Side-chain swaps in a minibinder against a bacterial RNA methylase protein

The target is a bacterial ribosomal RNA adenine methylase transferase N-terminal domain-containing protein.

Target sequence: MAGQITDPINFARARVIVELGPGTGAFTRLLAQRAHPACRVLALELDTELAAYVATRYPRVEVINAAAQCLPEVLAERGIPQVDAVVCGLPFANFSAAHQASVVNAVRAALRPGGSFVSYSFVHAQVLPTSRRFRRSLQDLFGHLDIHPVFLNAPPALVYSCVA

Starting binder sequence: MSEFIKSLIDEFGKAVKLTEGTPFSKLVKEIYKQLVKQKAKGKFDEKEFKKAYRKLVEAIIKDDDDKELVKALKDFLKALD

Predicted structure:
């Protein structure tokens, strides 16, 4: 799953990549390994302990203990006007409509034209109205949402992919 | 194996609560009960799980009009074979 979720990212050319909600760092590891040496890799993690854990384990990655919707402020503080890709591991199916919208809008605003937003959702989560709401918000905001399955031993998942 | 089943039980346990009153409720509960039984026996029946999961995915395809989702789920079903 991790390798397939990053397929839309042009690591040779990307110079700023953001991860939202790294958790224990499953995707953070791949970003740290694959990102160009000149690329800044940032990760926003709301949980203080997980943020510290990821920062210690992946010193290549600049970890910020902040909510994902604060991405515009985080970028402004660092002089970063736009980013090449956003990888998101957040459980959008569990978010309120307002919370989903705040994060998706922050992501859309942060991406350069042609930049990639990549996220995932479990196949069975598609039974939830919140999943339909999330898919519709991506379709509306980005104009198109690509969806493809990922075949792993973990619960089956769909990769969501958008281009700004 | 045991971590895989535990992960599925956790996910479907949440889904039981969240799908009450929807067309998916019965199928979600059925999968959950199946997983709990298999964990109690100490073995995962992949064939039984795939059969039940297929029914759930087919129900999603029937209920949802999102063309990209339906296409992805149909591709997923082909890969289950």
């Amino acid at each position: 799953m991790a390798g397939q979720i990053t397929d839309p990212i042009n690591f040779a050319r990307a110079r700023v990549i953001v991860e939202l909600g790294p958790g224990t760092g499953a995707f953070t590891r791949l970003l740290a390994q694959r990102a160009h040496p000149a690329c800044r890799v940032l990760a926003l993690e709301l949980d203080t302990e997980l943020a510290a854990y990821v920062a210690t384990r992946y010193p290549r990655v600049e970890v910020i203990n902040a909510a994902a919707q604060c991405l515009p402020e985080v970028l402004a503080e660092r002089g970063i006007p736009q980013v090449d890709a956003v990888v998101c591991g957040l459980p959008f199916a569990n978010f309120s409509a307002a919370h989903q919208a705040s994060v998706v809008n922050a992501v859309r605003a942060a991406l350069r034209p042609g930049g990639s937003f990549v996220s995932y959702s479990f196949v069975h989560a598609q039974v939830l109205p919140t999943s339909r709401r999330f898919r519709r918000s991506l379709q509306d905001l980005f104009g198109h949402l690509d969806i493809h399955p990922v075949f792993l031993n973990a619960p089956p998942a769909l990769v969501y992919s958008c281009v700004a | 194996m045991s971590e895989f089943i535990k992960s599925l039980i956790d996910e479907f346990g949440k889904a039981v609560k969240l799908t009450e009153g929807t067309p998916f409720s019965k199928l979600v509960k059925e999968i959950y009960k199946q997983l709990v039984k298999q964990k109690a026996k100490g073995k995962f029946d992949e064939k039984e799980f795939k059969k039940a999961y297929r029914k759930l995915v087919e129900a999603i395809i029937k209920d949802d009009d999102d063309k990209e989702l339906v296409k992805a789920l149909k591709d997923f079903l082909k890969a289950l074979d």

None of these binders has been made or assayed, and all structures and binding effects are computed predictions.

What does Ala72Tyr do? This small residue in binder helix 4 rests against target Ile147.

Prediction: The swap is predicted to be very damaging and is dropped. Tyrosine reaches target Val123, His148, Pro149 and Leu158 and hydrogen-bonds to the Ala157 backbone, but binder Glu68 loses target His144 and binder Leu73 loses target Leu158. The ring probably crowds its neighbours out of place.

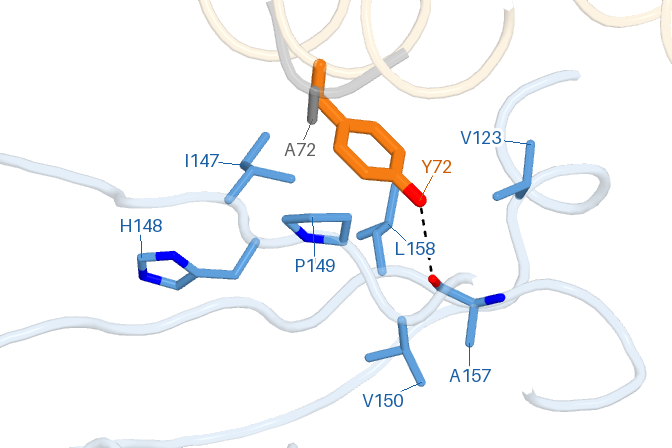
Ala72Tyr, with the old side chain gray, the new one orange and target residues including Ile147, Pro149 and Leu158 blue. Only one of the repeated predictions is pictured each time, with dashes for its possible hydrogen bonds; the description keeps to bonds found in a majority of the models.

How about Leu8Tyr/Leu56Gly/Asp64Glu/Asp75Val? On the target, binder Leu8 touches Pro155, binder Leu56 meets His124 and Val127, binder Asp64 pairs with Arg132 and Arg135, and binder Asp75 touches Pro149.

Prediction: Predicted affinity falls sharply, so the starting design stays. The model cannot place this binder reliably, though glycine plausibly removes packing and loosens helix 3.

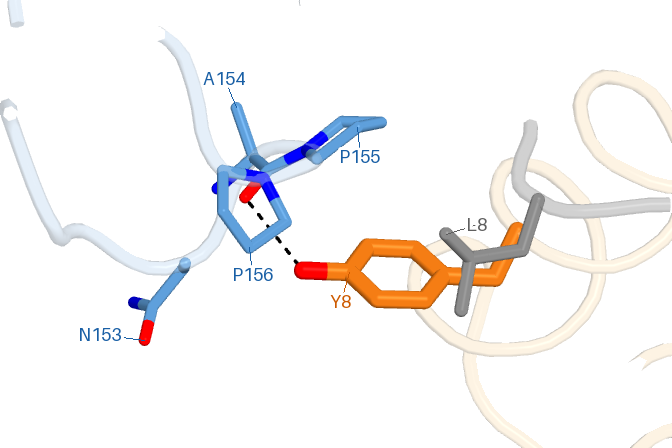
Leu8Tyr beside target Ala154, Pro155 and Pro156.

What happens with Phe4Tyr? The original ring, early in binder helix 1, lies against target Ala154.

Prediction: The swap is predicted to be tolerated, but brings no gain and is not kept. Tyrosine touches target Pro155 as well as Ala154, apparently doing much the same job as phenylalanine.

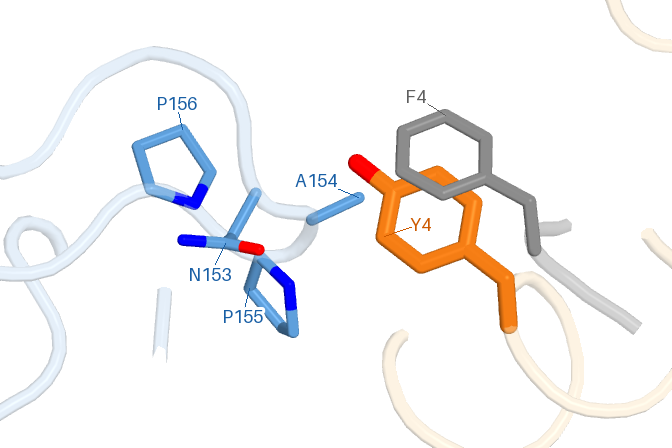
Phe4Tyr near target Ala154 and Pro155.

Where does Leu8Lys/Phe24Met/Glu68Arg/Phe76Leu lead? Binder Leu8 touches target Pro155, and Phe24 in binder helix 2 touches target Val127. Binder Glu68 meets target His144 and Ile147 near the like-charged Asp146, while binder Phe76 covers target Pro149, Phe151 and Pro156.

Prediction: A steep fall in predicted affinity rules this set out. No dependable bound structure emerges, so the cost of putting lysine's charge against a proline is only a guess at the cause.

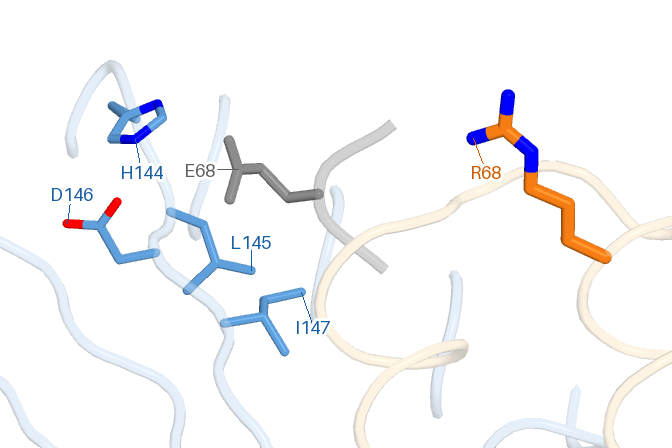
Glu68Arg, overlaid on the earlier design's pose, near target His144, Asp146 and Ile147.

What comes of Ser7Phe? This serine in binder helix 1 only grazes target Pro155.

Prediction: Predicted affinity rises, and this becomes the best design so far. The new ring settles against target Phe122 and Pro155, probably burying a nonpolar patch that serine is too small to cover. Binder Leu73 gains target Val123, while binder Glu11 stops packing against target Phe122 and His124.

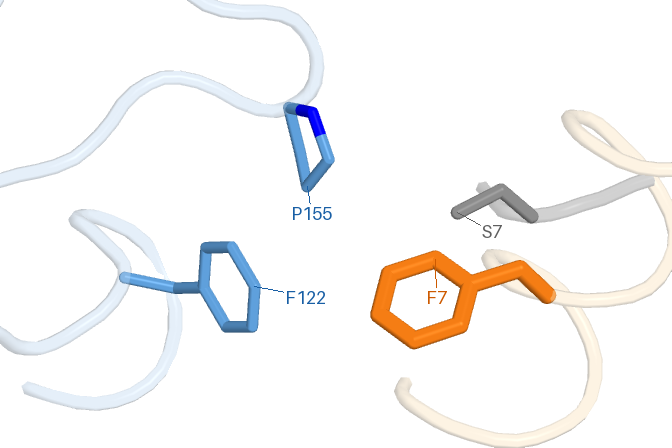
Ser7Phe with target Phe122 and Pro155.

With Phe7 in the binder, how does Phe12Asp/Asp75Ile/Phe76Tyr/Ala79Leu fare? Binder Phe12 leans on target His124. In helix 4, binder Asp75 skims target Pro149 and Phe151, binder Phe76 meets target Pro149 and Pro156, and binder Ala79 touches target Phe151.

Prediction: The set is predicted to be severely damaging and is discarded. The helix 4 positions largely keep their partners, but binder Asp12 makes no lasting contact and binder Glu11 loses a hydrogen bond to target His124. Uncovering that histidine is a likely cost, though no swap is isolated.

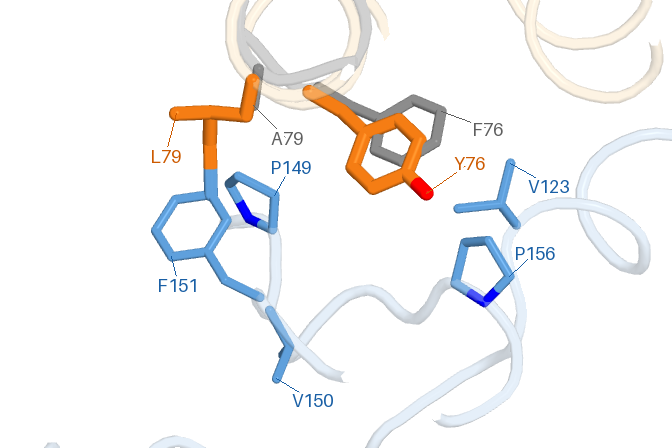
Phe76Tyr/Ala79Leu near target Pro149, Phe151 and Pro156.

What about Phe4Asn/Glu11Asp/Ile60Met/Asp75His? Binder Phe4 covers target Ala154 and Pro155, and binder Glu11 hydrogen-bonds to target His124. Ile60 in binder helix 3 meets target Gln126 and Val127, and binder Asp75 skims target Pro149 and Phe151.

Prediction: Predicted affinity falls, and the swaps are left behind. Aspartate keeps the hydrogen bond and histidine packs more closely, but asparagine hardly reaches target Ala154, and methionine trades target Gln126 for His124. Binder Leu73 also loses target Val123 and Leu158, suggesting poorer nonpolar packing overall.

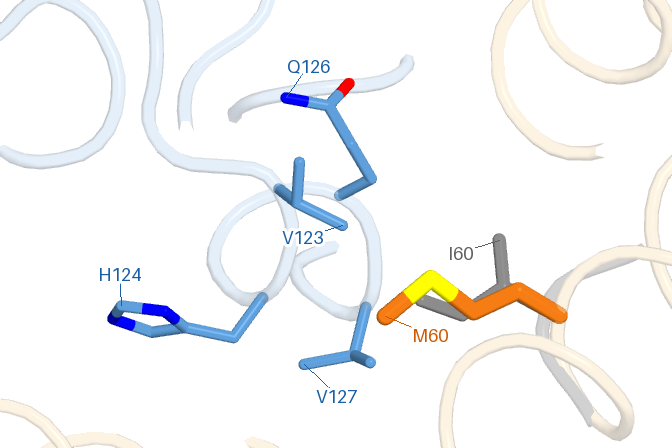
Ile60Met near target His124, Gln126 and Val127.

What follows from Phe4Ile/Phe7Tyr/Tyr53Glu/Glu68Arg? The binder's two phenylalanines together cover target Phe122, Ala154 and Pro155, and its Glu68 meets target His144 and Ile147. Tyr53 in binder helix 3 nestles against target Val123, His124 and Pro156, hydrogen-bonding to the histidine's backbone and side chain.

Prediction: This step is predicted to be damaging and is not adopted. Binder Glu53 retains only target Pro156, and positions 4 and 7 cover less surface. Arginine hydrogen-bonds to target Gln139 but approaches the like-charged Arg135. Losing the tyrosine's hold on target His124 may well contribute.

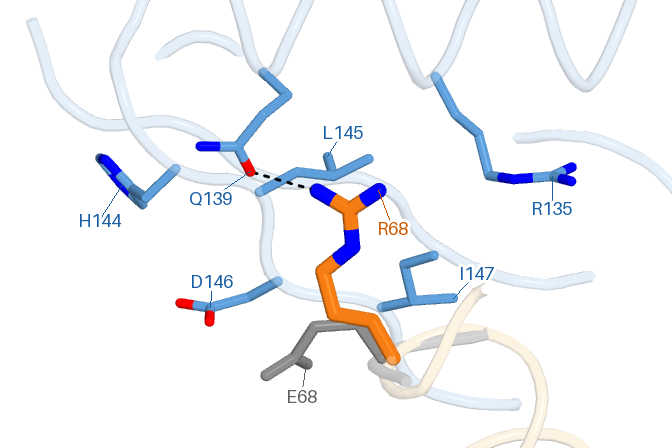
Glu68Arg among target Arg135, Gln139, Leu145 and Ile147.

How does Asp63Tyr/Glu68Val/Leu69Glu/Ala72Ser turn out? Binder Asp63 forms a salt bridge with target Arg132, and binder Leu69 lies against target Gln126 and Arg135. Binder Glu68 and Ala72 both touch target Ile147.

Prediction: Predicted affinity falls a long way, and nothing is kept. Binder Glu69 gains a salt bridge to target Arg135 and a hydrogen bond to target Tyr160, but binder Tyr63 only brushes target Arg132. Valine and serine still touch target Ile147. The new polar contacts may not repay the cost of partly burying a charge.

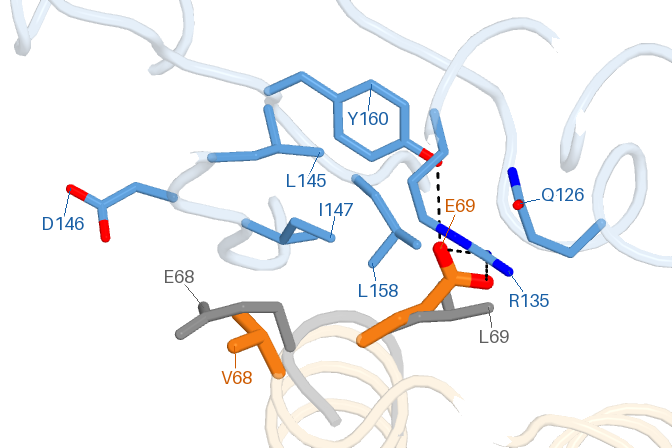
Leu69Glu/Glu68Val near target Gln126, Arg135, Ile147 and Tyr160.

What does Phe4Trp change? The binder's phenylalanine rests on target Ala154 and Pro155.

Prediction: Predicted affinity holds about level, so phenylalanine stays. Tryptophan keeps both partners and adds packing and a backbone hydrogen bond at target Asn153. The extra contacts bring no clear benefit, for reasons the structure does not reveal.

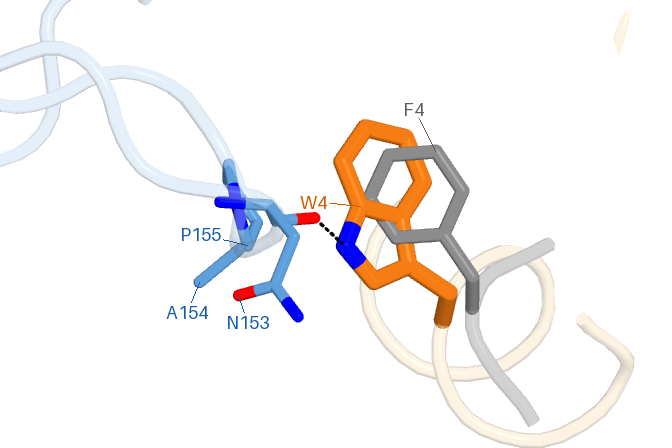
Phe4Trp beside target Asn153, Ala154 and Pro155.

And Phe7Tyr/Leu8Ile/Glu68Asp/Phe76Tyr? Binder Phe7 covers target Phe122 and Pro155, and binder Leu8 grazes that proline. Binder Glu68 meets target His144 and Ile147, and binder Phe76 meets target Pro149 and Pro156.

Prediction: Conservative as they look, these swaps are together predicted to be damaging and are dropped. Both tyrosines keep the old partners, isoleucine brushes target His124, and aspartate keeps Ile147 but not His144 on the target. The contacts explain little, though hydroxyls may be costly to bury against nonpolar surfaces.

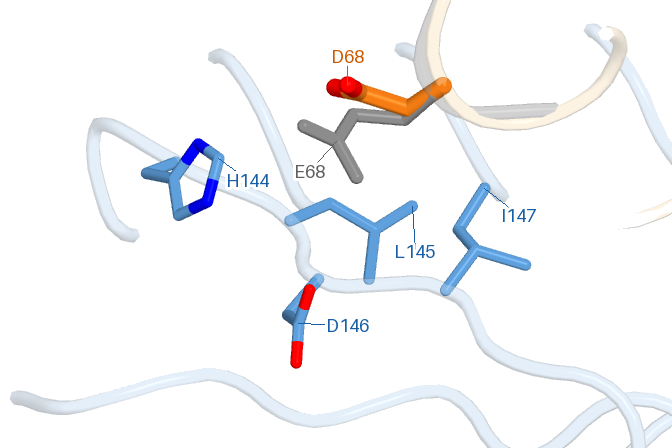
Glu68Asp near target His144, Asp146 and Ile147.

What is the effect of Asp75Lys? This aspartate in binder helix 4 lightly touches target Pro149 and Phe151.

Prediction: Reversing the charge is predicted to be tolerated, leaving the best design so far unchanged. Lysine lies against target Pro149, while binder Leu69 loses target Arg135. Charge seems to matter little at position 75.

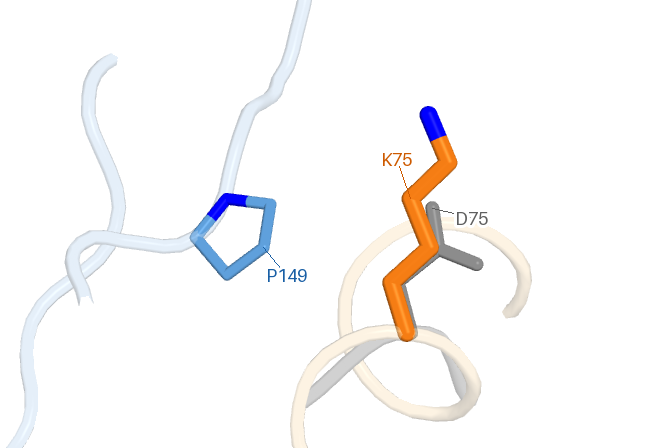
Asp75Lys next to target Pro149.

Where does Tyr53Leu/Ile60Tyr/Asp64Glu/Ala72Glu take the design? Binder Tyr53 hydrogen-bonds to target His124, and binder Ile60 meets target Gln126 and Val127. Asp64, in a binder loop, pairs with target Arg132 and Arg135, and binder Ala72 touches target Ile147.

Prediction: Predicted affinity falls heavily, and the set is rejected. Without a trustworthy model of the complex, lost hydrogen bonds at position 53 and crowding at 60 or 72 remain only possibilities.

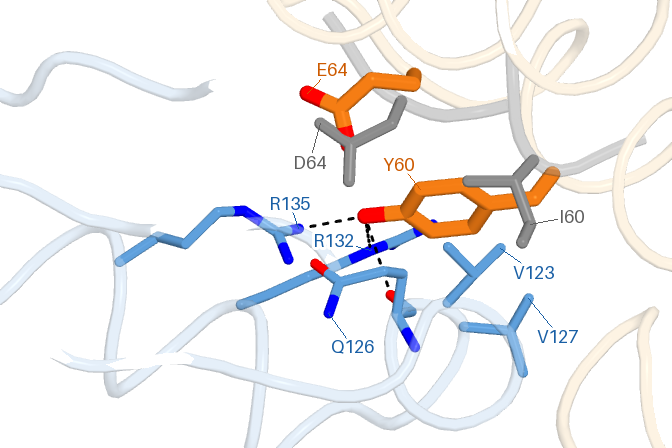
Ile60Tyr/Asp64Glu with target Gln126, Val127, Arg132 and Arg135.

How about Phe4Tyr/Ala15Leu/Leu18Lys/Ile60Leu? In binder helix 1, Phe4 touches target Ala154 and Pro155, Ala15 has no consistent partner, and Leu18 touches target Leu128. Binder Ile60 meets target Gln126 and Val127.

Prediction: The combination is predicted to be advantageous, and all four swaps join the best design so far. Binder Leu15 reaches target His124, Val127 and Leu128, while binder Lys18 keeps target Leu128 and hydrogen-bonds to target Asn94. Positions 4 and 60 keep their partners. Phe4Tyr alone is neutral in the starting design, so the new contacts at 15 and 18 are plausible contributors, though neither is isolated.

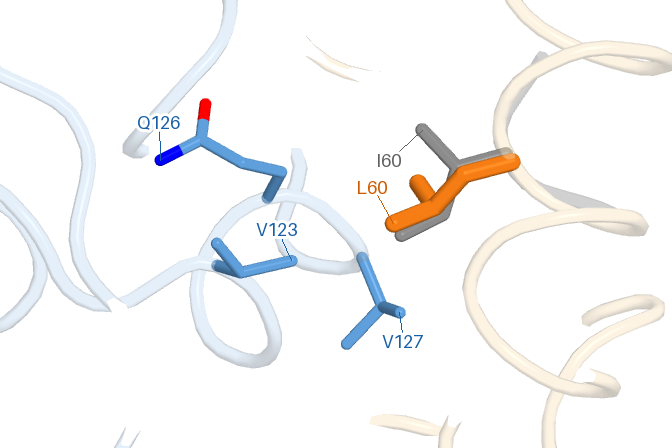
Ile60Leu near target Val123, Gln126 and Val127.

What happens with Leu15Arg/Asp64Lys/Glu68Arg/Phe76Met? Binder Leu15 covers target His124, Val127 and Leu128, and binder Asp64 pairs with target Arg132 and Arg135. Binder Glu68 meets target His144 and Ile147, and binder Phe76 touches target Pro156.

Prediction: Predicted affinity falls, so the step is undone. Binder Arg15 keeps only target His124, and lysine exchanges the salt bridges for a hydrogen bond to the target's Gln126 backbone. Binder Arg68 bonds to target Gln139, and methionine adds target Pro149. Extra positive charge probably suits the target's arginines poorly.

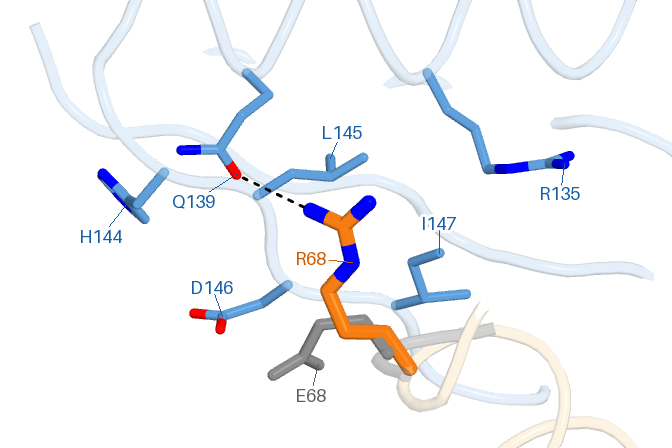
Glu68Arg near target Arg135, Gln139, Leu145 and Ile147.

What does Glu11Asn/Leu60Pro/Leu69Phe/Ala79Val do? Binder Glu11 touches target Phe122 and bonds to target His124, and binder Leu60 meets target Gln126 and Val127. Binder Leu69 lies on target Gln126 and Arg135, and binder Ala79 on target Phe151.

Prediction: The swaps are predicted to be highly damaging and are set aside. Phenylalanine adds target Ile147 and Leu158, asparagine keeps the hydrogen bond and valine keeps its partner. However, proline loses target Gln126, and binder Thr19 loses target Val127. Proline cannot donate a backbone hydrogen bond and may distort helix 3.

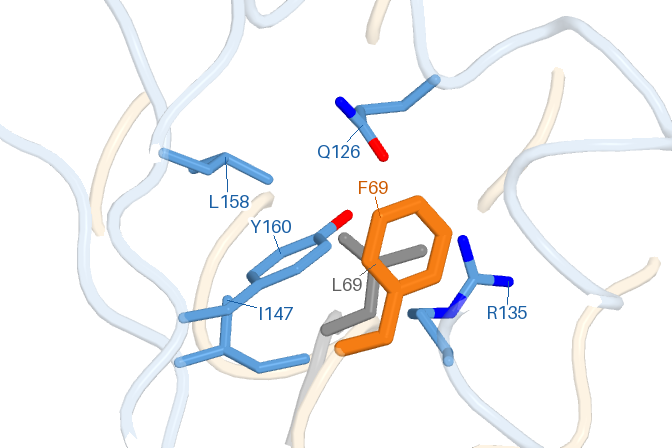
Leu69Phe among target Gln126, Arg135, Ile147 and Leu158.

How does Phe76Leu fare alone? This ring in binder helix 4 rests on target Pro156.

Prediction: Predicted affinity is essentially unchanged, and phenylalanine remains. Leucine touches target Val123, Pro149 and Pro156, while binder Leu73 loses target Leu158. A nonpolar side chain apparently need not be aromatic here.

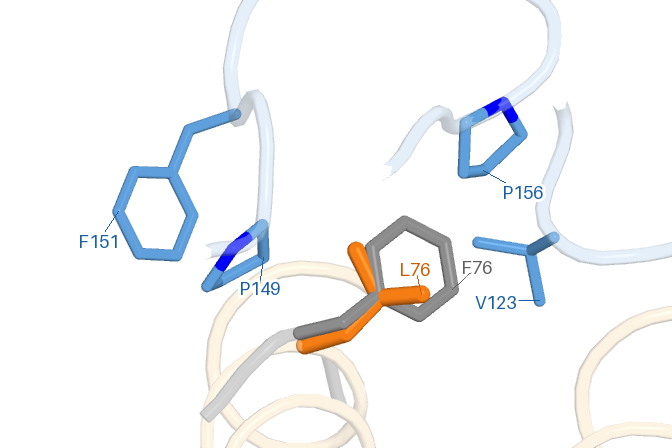
Phe76Leu near target Val123, Pro149 and Pro156.

The best design overall carries Phe4Tyr/Ser7Phe/Ala15Leu/Leu18Lys/Ile60Leu. Its interface is modelled with confidence, and its predicted affinity is far above that of the starting design.

Final binder sequence: MSEYIKFLIDEFGKLVKKTEGTPFSKLVKEIYKQLVKQKAKGKFDEKEFKKAYRKLVEALIKDDDDKELVKALKDFLKALD

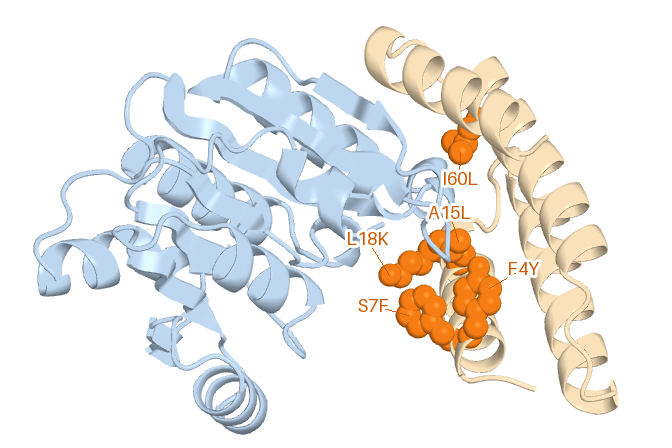
The final complex, with the target pale blue, the binder pale orange and side chains that differ from the start as orange spheres.

The predictions favor a binder that covers this target's nonpolar patches. The clearest case is phenylalanine at binder position 7, against target Phe122 and Pro155. Around target His124, Val127 and Leu128, they favor nonpolar packing from binder Phe12, Leu15, Leu56 and Leu60, with Tyr53 and Lys18 adding hydrogen bonds. Acidic binder residues at 63, 64 and 66 complement target Arg132 and Arg135, with a nonpolar residue at 69 alongside. These latter preferences rest on modelled contacts and grouped swaps, so they are less certain.

The predictions leave room for different aromatic rings at binder position 4, either charge at 75, and leucine or phenylalanine at 76. They argue against a bulky residue at 72 and, more tentatively, against glycine or proline in helix 3, charges in place of the packed side chains at 12, 15, 53 and 69, and positive charge facing the target's arginines.